# Nanobody changes at the surface of a Streptomyces BIG2 domain-containing protein

The target was a BIG2 domain-containing protein from Streptomyces, and the sequence used may represent a single domain of it. The site consisted mainly of β-strand residues, many near the N-terminus, together with a few loop residues.

Target sequence: MHDLCVRSGTTVNVVLEPRVKSPWPQPRSSNPMLALVTSSATDSRGVTRVTVRAARTGTVTVTWGSQSAPLFTLRLSVAAYPVQ

The binder was a nanobody (VHH) of 120 residues.

Starting sequence: EVQLVESGGGVVQPGGSLRLSCAASGFTEPTIQSYWYRQAAGIERELIARIDIDGDTIYVDSVKGRFTISRDNSENTMYLQMNSLRAEDTGLYYCAKRLRLVDSSGLIIWGQGTLVTVSS

Modelled complex:
């Protein structure tokens, strides 16, 4: 799991290196109203690039894999103002 | 929260110079790599310069000798000094920073871009 705090309106690219046995599954946002997966694409080398737009304040997770055995989780804390 | 803000773009004559700035805020851990990208109309965004955590730099051939990436460790600011500008340098210039994830995967945080126009 990786935690990240961003301001609302921020775009984050998640760059995932190729998996040995299978491609990365499609990610899911725990609340698309707060943070939306706007694109997910895998290039010819197997590198997967996912775009997440952090739209509204709150805490949200973006998860690859099942809830019981996630491959990776990004936890976004979306703030209205910069955190100092 | 992490944020990148580019500034310093504008209109300049061929042969002129500009200095772009990328102000970073909210970054609490070291950035592995920092980048300048540019995007001309109808073209995919291209990497033009990179600076690593150790200060090592890489440039694409089209800007070598003309552009210099640098940073100010005390101000969390990265720069792109652009000299001998040409019409083909016109475009939207983005800074980006890579944060580490597990393994060699990463998170890239992008700025909003600053426009550089090299006028006739």
């Amino acid at each position: 799991m990786h935690d990240l705090c961003v301001r609302s309106g921020t775009t984050v690219n998640v760059v995932l290196e190729p998996r040995v046995k299978s491609p990365w599954p499609q990610p899911r946002s725990s609340n698309p109203m707060l943070a939306l997966v706007t694109s997910s694409a895998t290039d010819s080398r197997g590198v997967t690039r996912v775009t997440v737009r952090a739209a509204r304040t709150g805490t949200v997770t973006v998860t690859w894999g099942s809830q019981s055995a996630p491959l990776f989780t990004l936890r976004l804390s979306v703030a209205a103002y910069p955190v100092q | 929260e992490v944020q990148l803000v580019e500034s310093g773009g504008g209109v300049v004559q061929p042969g002129g110079s500009l200095r772009l700035s990328c102000a970073a805020s909210g970054f609490t851990e070291p950035t592995i790599q920092s980048y300048w990208y540019r995007q001309a109309a109808g073209i995919e965004r291209e990497l033009i310069a990179r600076i690593d955590i150790d200060g090592d730099t890489i440039y694409v051939d089209s800007v070598k000798g003309r552009f210099t990436i640098s940073r100010d460790n005390s101000e969390n600011t990265m720069y792109l000094q652009m000299n001998s500008l040409r019409a083909e340098d016109t475009g939207l210039y983005y800074c980006a920073k890579r944060l580490r994830l597990v393994d060699s995967s990463g998170l890239i945080i992008w700025g909003q871009g600053t426009l550089v126009t090299v006028s006739s």

All structures and effects on binding described here came from computation, and none from experiment. Each mutant was made from the best design so far, called the template, and compared with it. Residues were numbered sequentially along each chain, without an antibody numbering scheme.

## The binder's CDR3 and CDR1 loops

R98N/L101A, in CDR3, weakened the modelled interaction. The changes removed a positive charge and shortened a hydrophobic side chain. Neither the starting design nor this mutant could be placed reliably on the target, so no contact could explain the difference.

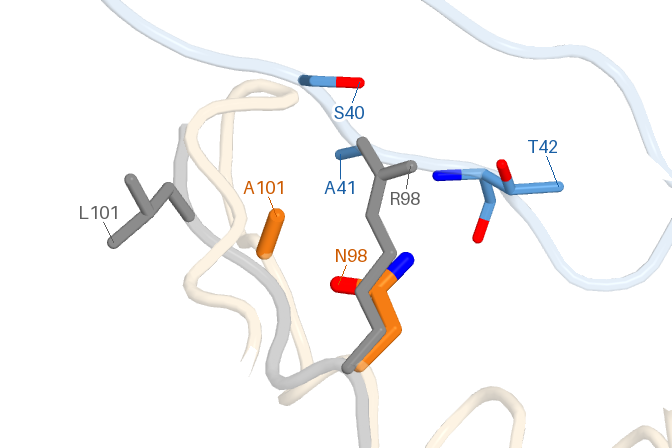
R98N/L101A near target Ser40, Ala41 and Thr42, with the old binder laid onto the new pose, old side chains in gray, new ones in orange and target residues in blue. Here and below, any dashes link polar atoms that lie close in one sampled model; a bond that most other predictions lack is treated as absent in the text.

E29T/L101M also gave a weaker modelled interaction. It took an acidic side chain out of CDR1 and exchanged a branched leucine in CDR3 for a more flexible methionine. The binding geometry remained uncertain, and the effects of the two changes could not be separated.

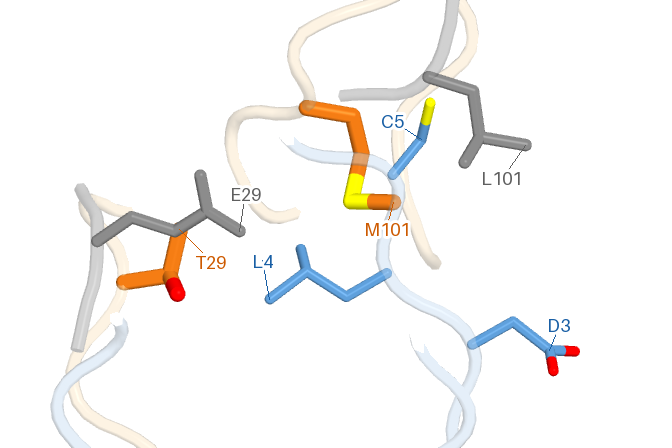
E29T/L101M with target Asp3, Leu4 and Cys5, the old binder superimposed on the new pose.

With L107H alone, the predicted interaction weakened. A polar ring may have been a poor substitute for leucine at this CDR3 position, but there was no dependable pose against which to check that idea.

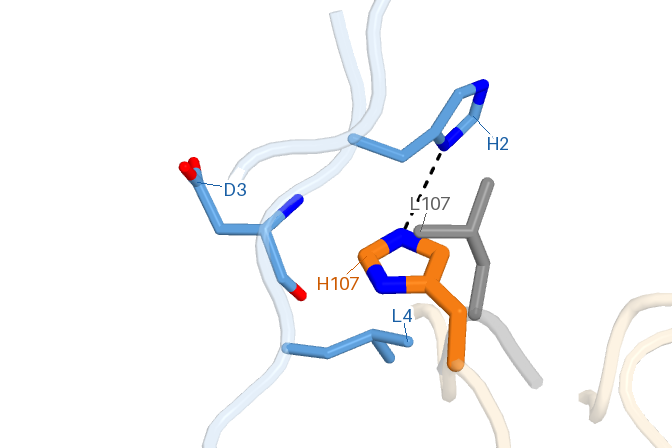
L107H with target His2, Asp3 and Leu4, the old binder overlaid on the new pose.

L101G/L107Y lowered the modelled strength of binding. One CDR3 leucine lost its side chain and the other became aromatic. The position of the binder was again unresolved, leaving the cause unknown.

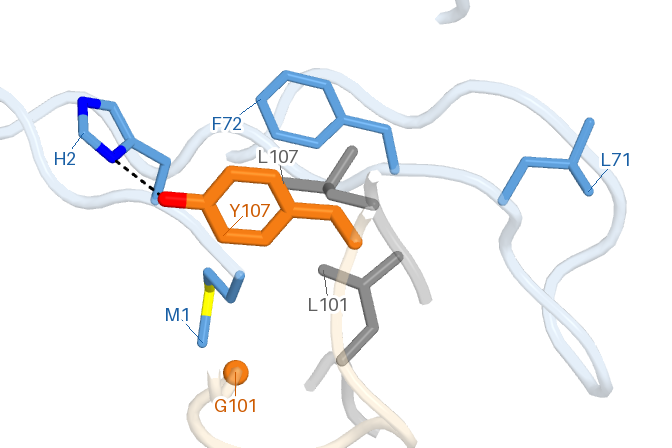
L101G/L107Y with target Met1, His2, Leu71 and Phe72, the old binder laid onto the new pose.

The CDR3 change I108L made the modelled interaction weaker, although it only moved the branch point of a hydrophobic side chain. No reliable pose emerged to explain this, and the starting design remained the template.

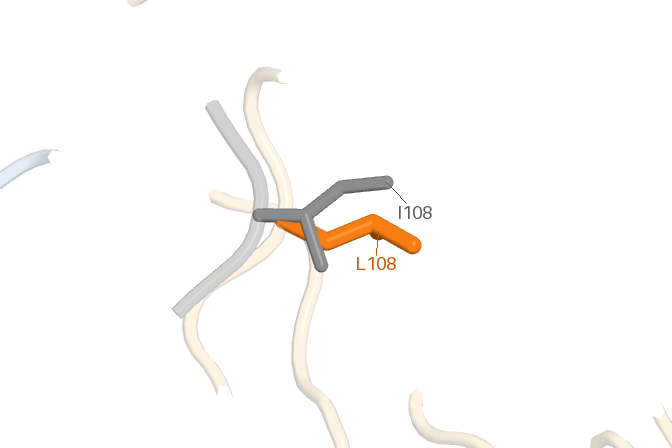
I108L, with the old binder superimposed on the new pose and no target residue close enough to draw.

S105V, in the middle of CDR3, made the modelled interaction far stronger and became the template. With serine here the binder had no well-defined placement, whereas Val105 rested against target Leu16, Trp24 and Phe72. These side chains offered a hydrophobic patch, which probably suited the methyl groups of valine better than a hydroxyl that is costly to remove from water.

In this pose, binder Ser104 and Gly106 formed backbone hydrogen bonds with the backbones of target Glu17 and Val15, respectively. The pattern suggested that Val105 anchored a stretch of CDR3 lying alongside a target strand.

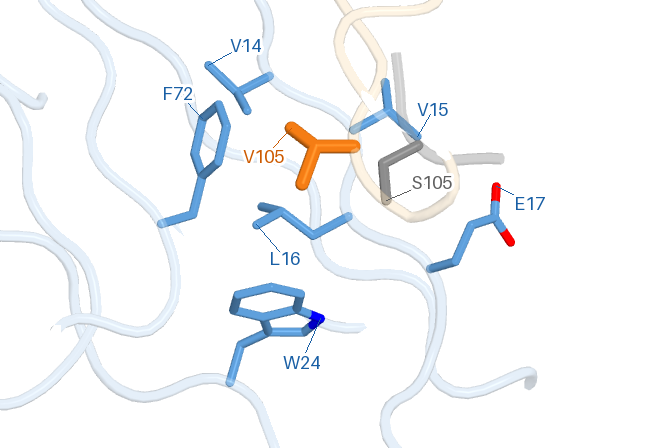
S105V with target Val14, Val15, Leu16, Glu17, Trp24 and Phe72.

## CDR3 around target Glu17 and Phe72

D103R left the modelled interaction essentially unchanged and was not kept. Binder Asp103 had only grazed target Glu17, and Arg103 found no lasting partner. A contact between binder Glu1 and target Val6 also disappeared. The tolerance of a charge reversal suggested that position 103 contributed little to the interface.

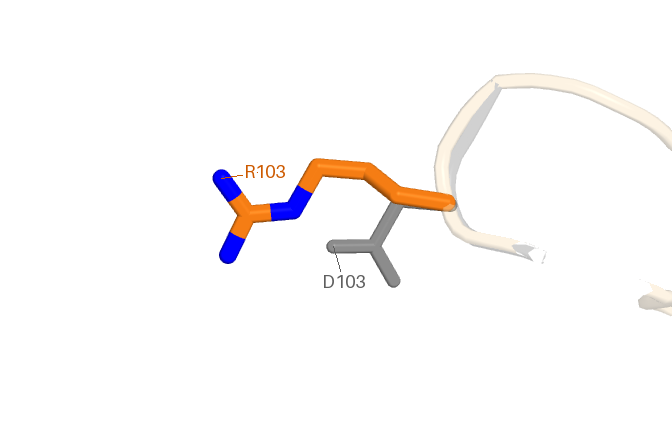
D103R, with no target residue near enough to be drawn.

The modelled interaction became weaker with S104R/L107H. Binder Arg104 kept the backbone hydrogen bond to target Glu17, while adding packing against that residue and a hydrogen bond to the backbone of Pro18. Binder Leu107 had touched target Leu4, Val12 and Val14, but histidine reached only Leu4. The binder's Glu1 and Val2 also lost packing against target residues 4 to 6.

A polar ring on a hydrophobic surface may have cost more than the arginine gained, although this mutant did not isolate either change.

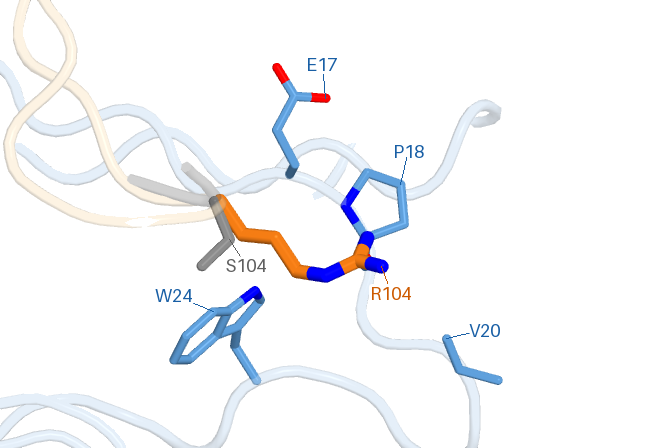
S104R with target Glu17, Pro18, Val20 and Trp24.

V102I/V105L weakened the predicted interaction greatly. In the template, binder Val102 lay against target Phe72, and Val105 against Leu16, Trp24 and Phe72. Once each side chain had grown by a carbon, the binder could no longer be positioned with confidence. Both replacements were hydrophobic, so the patch probably demanded a particular size or shape, but either change could have been responsible.

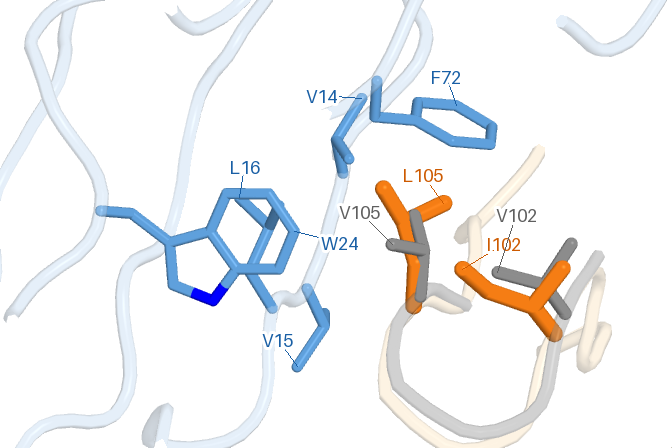
V102I/V105L with target Val14, Val15, Leu16, Trp24 and Phe72.

R98S/L107V produced a far weaker modelled interaction. Binder Arg98 had contacted target Val15 and formed a salt bridge with Glu17, despite lying near the like charge of target Arg49. Serine made no consistent contact. Val107 still met target Val12 and Val14 but, being shorter than leucine, no longer touched Leu4.

Elsewhere, binder Trp110 gained a backbone hydrogen bond with target Thr11 and packing against Thr11 and Asn13, while binder Glu1 and Glu29 lost packing against target Val6 and His2, respectively. The gains evidently did not make up for the losses, and the template still carried only S105V.

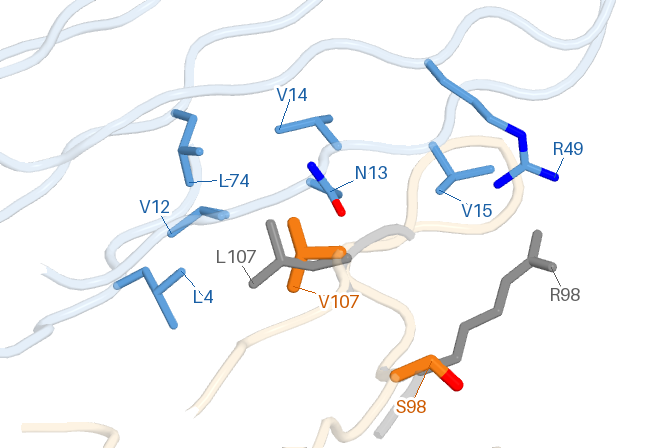
R98S/L107V with target Leu4, Val12, Asn13, Val14, Val15, Arg49 and Leu74.

## CDR3 along the target strand from Val12 to Val15

G106L made no appreciable difference to the modelled interaction. Leucine preserved the backbone hydrogen bond that glycine had made with target Val15 and added side-chain contact with the same residue. However, binder Arg98 lost its salt bridge to target Glu17, and binder Glu1 lost contact with target Val6. These effects may have cancelled, and the change was not retained.

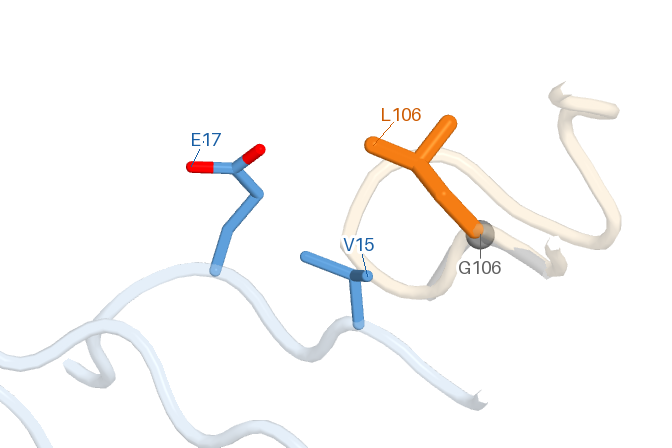
G106L with target Val15 and Glu17.

G106S strengthened the modelled interaction and joined S105V in the template. Serine made the same backbone hydrogen bond with target Val15 as glycine, so the contacts did not explain the gain. One possibility was that a small side chain restrained the flexible backbone without disturbing its neighbours, as leucine appeared to have done.

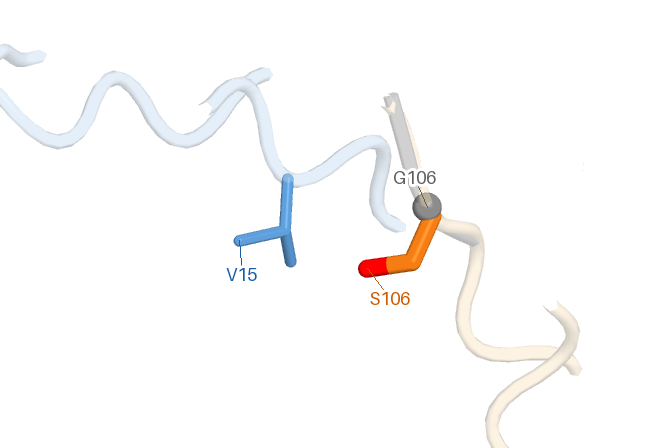
G106S with target Val15.

With L107W, the predicted interaction became much weaker. In the new template, binder Leu107 contacted target Leu4 and Val12. Tryptophan kept those contacts and also reached Val6, but binder Glu1 lost its packing against target Cys5, and binder Val2 against target Leu4. The bulky indole may have crowded the nanobody's own N-terminus away from the surface they shared.

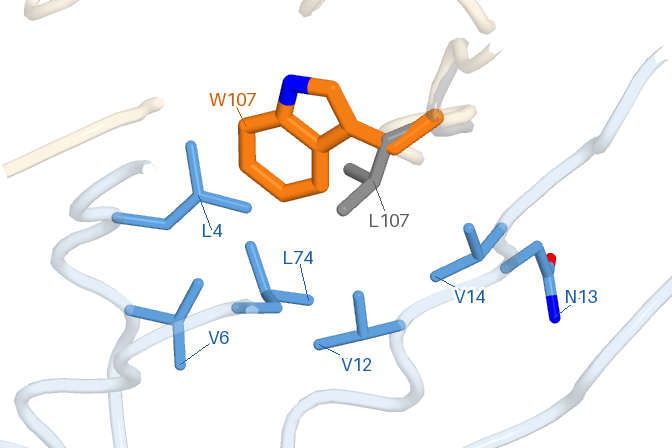
L107W with target Leu4, Val6, Val12, Asn13, Val14 and Leu74.

S106V/I108M sharply weakened the modelled interaction. The backbone hydrogen bonds to target Val15 and Asn13 survived, but Met108 lacked the contact that isoleucine had made with Val15. Further along CDR3, Arg98 lost its salt bridge to target Glu17, Leu101 its contact with target Phe72, and Val105 its contact with target Trp24. Backbone pairing thus seemed insufficient when the surrounding side chains fitted poorly, though the loss could not be assigned to one change.

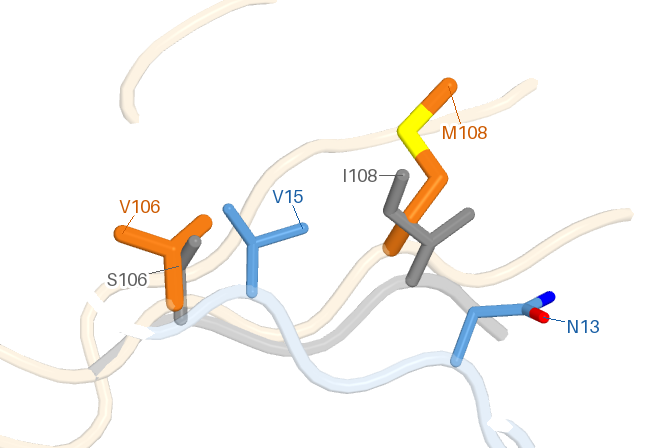
S106V/I108M with target Asn13 and Val15.

After L107Y, the modelled interaction was about as strong as before, and the template kept leucine. Tyrosine lay against target Leu4 and Val12, as leucine had. Around target His2, binder Val102 gained a contact, Leu101 lost one, and Glu29 lost both its hydrogen bond and its packing. Position 107 could therefore accept an aromatic ring, suggesting that the difficulty with tryptophan lay in its size or shape.

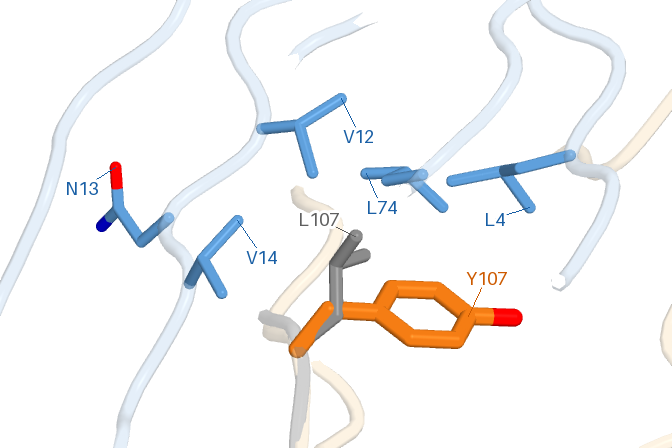
L107Y with target Leu4, Val12, Asn13, Val14 and Leu74.

## CDR3 beside target His2 and Phe72

L101I/V102T gave a stronger modelled interaction, and both changes were kept. Binder Ile101 touched target His2 and Phe72, as leucine had, while Thr102 only brushed the Phe72 ring against which valine had rested. The new contacts appeared further along the loop, where binder Leu107 met target Leu74, Ile108 packed against target Asn13, and Ile109 reached target Val12. The pair may have let CDR3 settle more closely along the strand, but neither change could be credited alone.

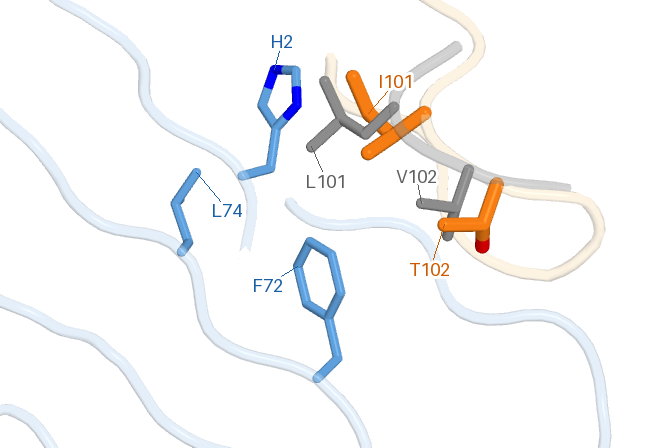
L101I/V102T with target His2, Phe72 and Leu74.

## The interface as a whole

The best design carried L101I/V102T/S105V/G106S. Its modelled interaction was far stronger than that of the starting design, and its interface was predicted with confidence.

Final sequence: EVQLVESGGGVVQPGGSLRLSCAASGFTEPTIQSYWYRQAAGIERELIARIDIDGDTIYVDSVKGRFTISRDNSENTMYLQMNSLRAEDTGLYYCAKRLRITDSVSLIIWGQGTLVTVSS

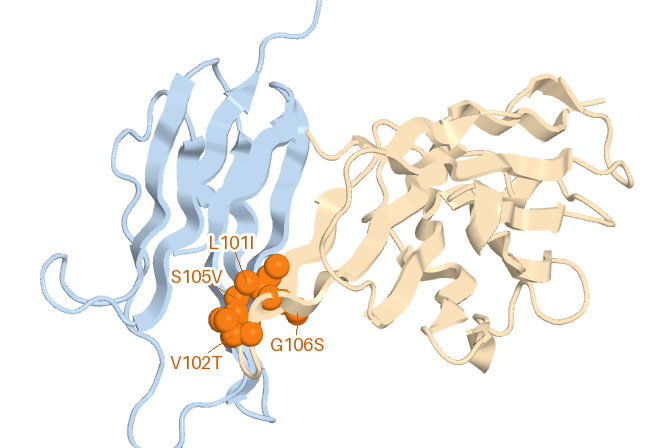
The whole final complex, with the target in pale blue, the binder in pale orange and side chains that differ from the start as orange spheres.

The predictions favored a binder that paired with the target like an added β-strand. Binder Ser104, Ser106, Ile108 and the framework residue Trp110 formed backbone hydrogen bonds with target Glu17, Val15, Asn13 and Thr11, respectively. The intervening binder side chains covered hydrophobic target surface: Val105 on Leu16, Trp24 and Phe72, Leu107 on Val12, Val14 and Leu74, and Ile109 on Val12. Around this core, binder Arg98 formed a salt bridge with target Glu17, binder Glu29 and Ile101 met target His2, and the binder's N-terminus lay along target residues 4 to 6.

The clearest predicted preference was for a compact hydrophobic valine at 105. The models also favored serine at 106, leucine or tyrosine at 107, isoleucine at 108, and isoleucine at 101 together with threonine at 102, while accepting either charge at 103. They argued against tryptophan or histidine at 107 and against the combinations V102I/V105L, R98S/L107V and S106V/I108M. Overall, they favored side chains that fitted the hydrophobic surface while preserving neighbouring contacts, over larger ones that gained a local contact and lost others.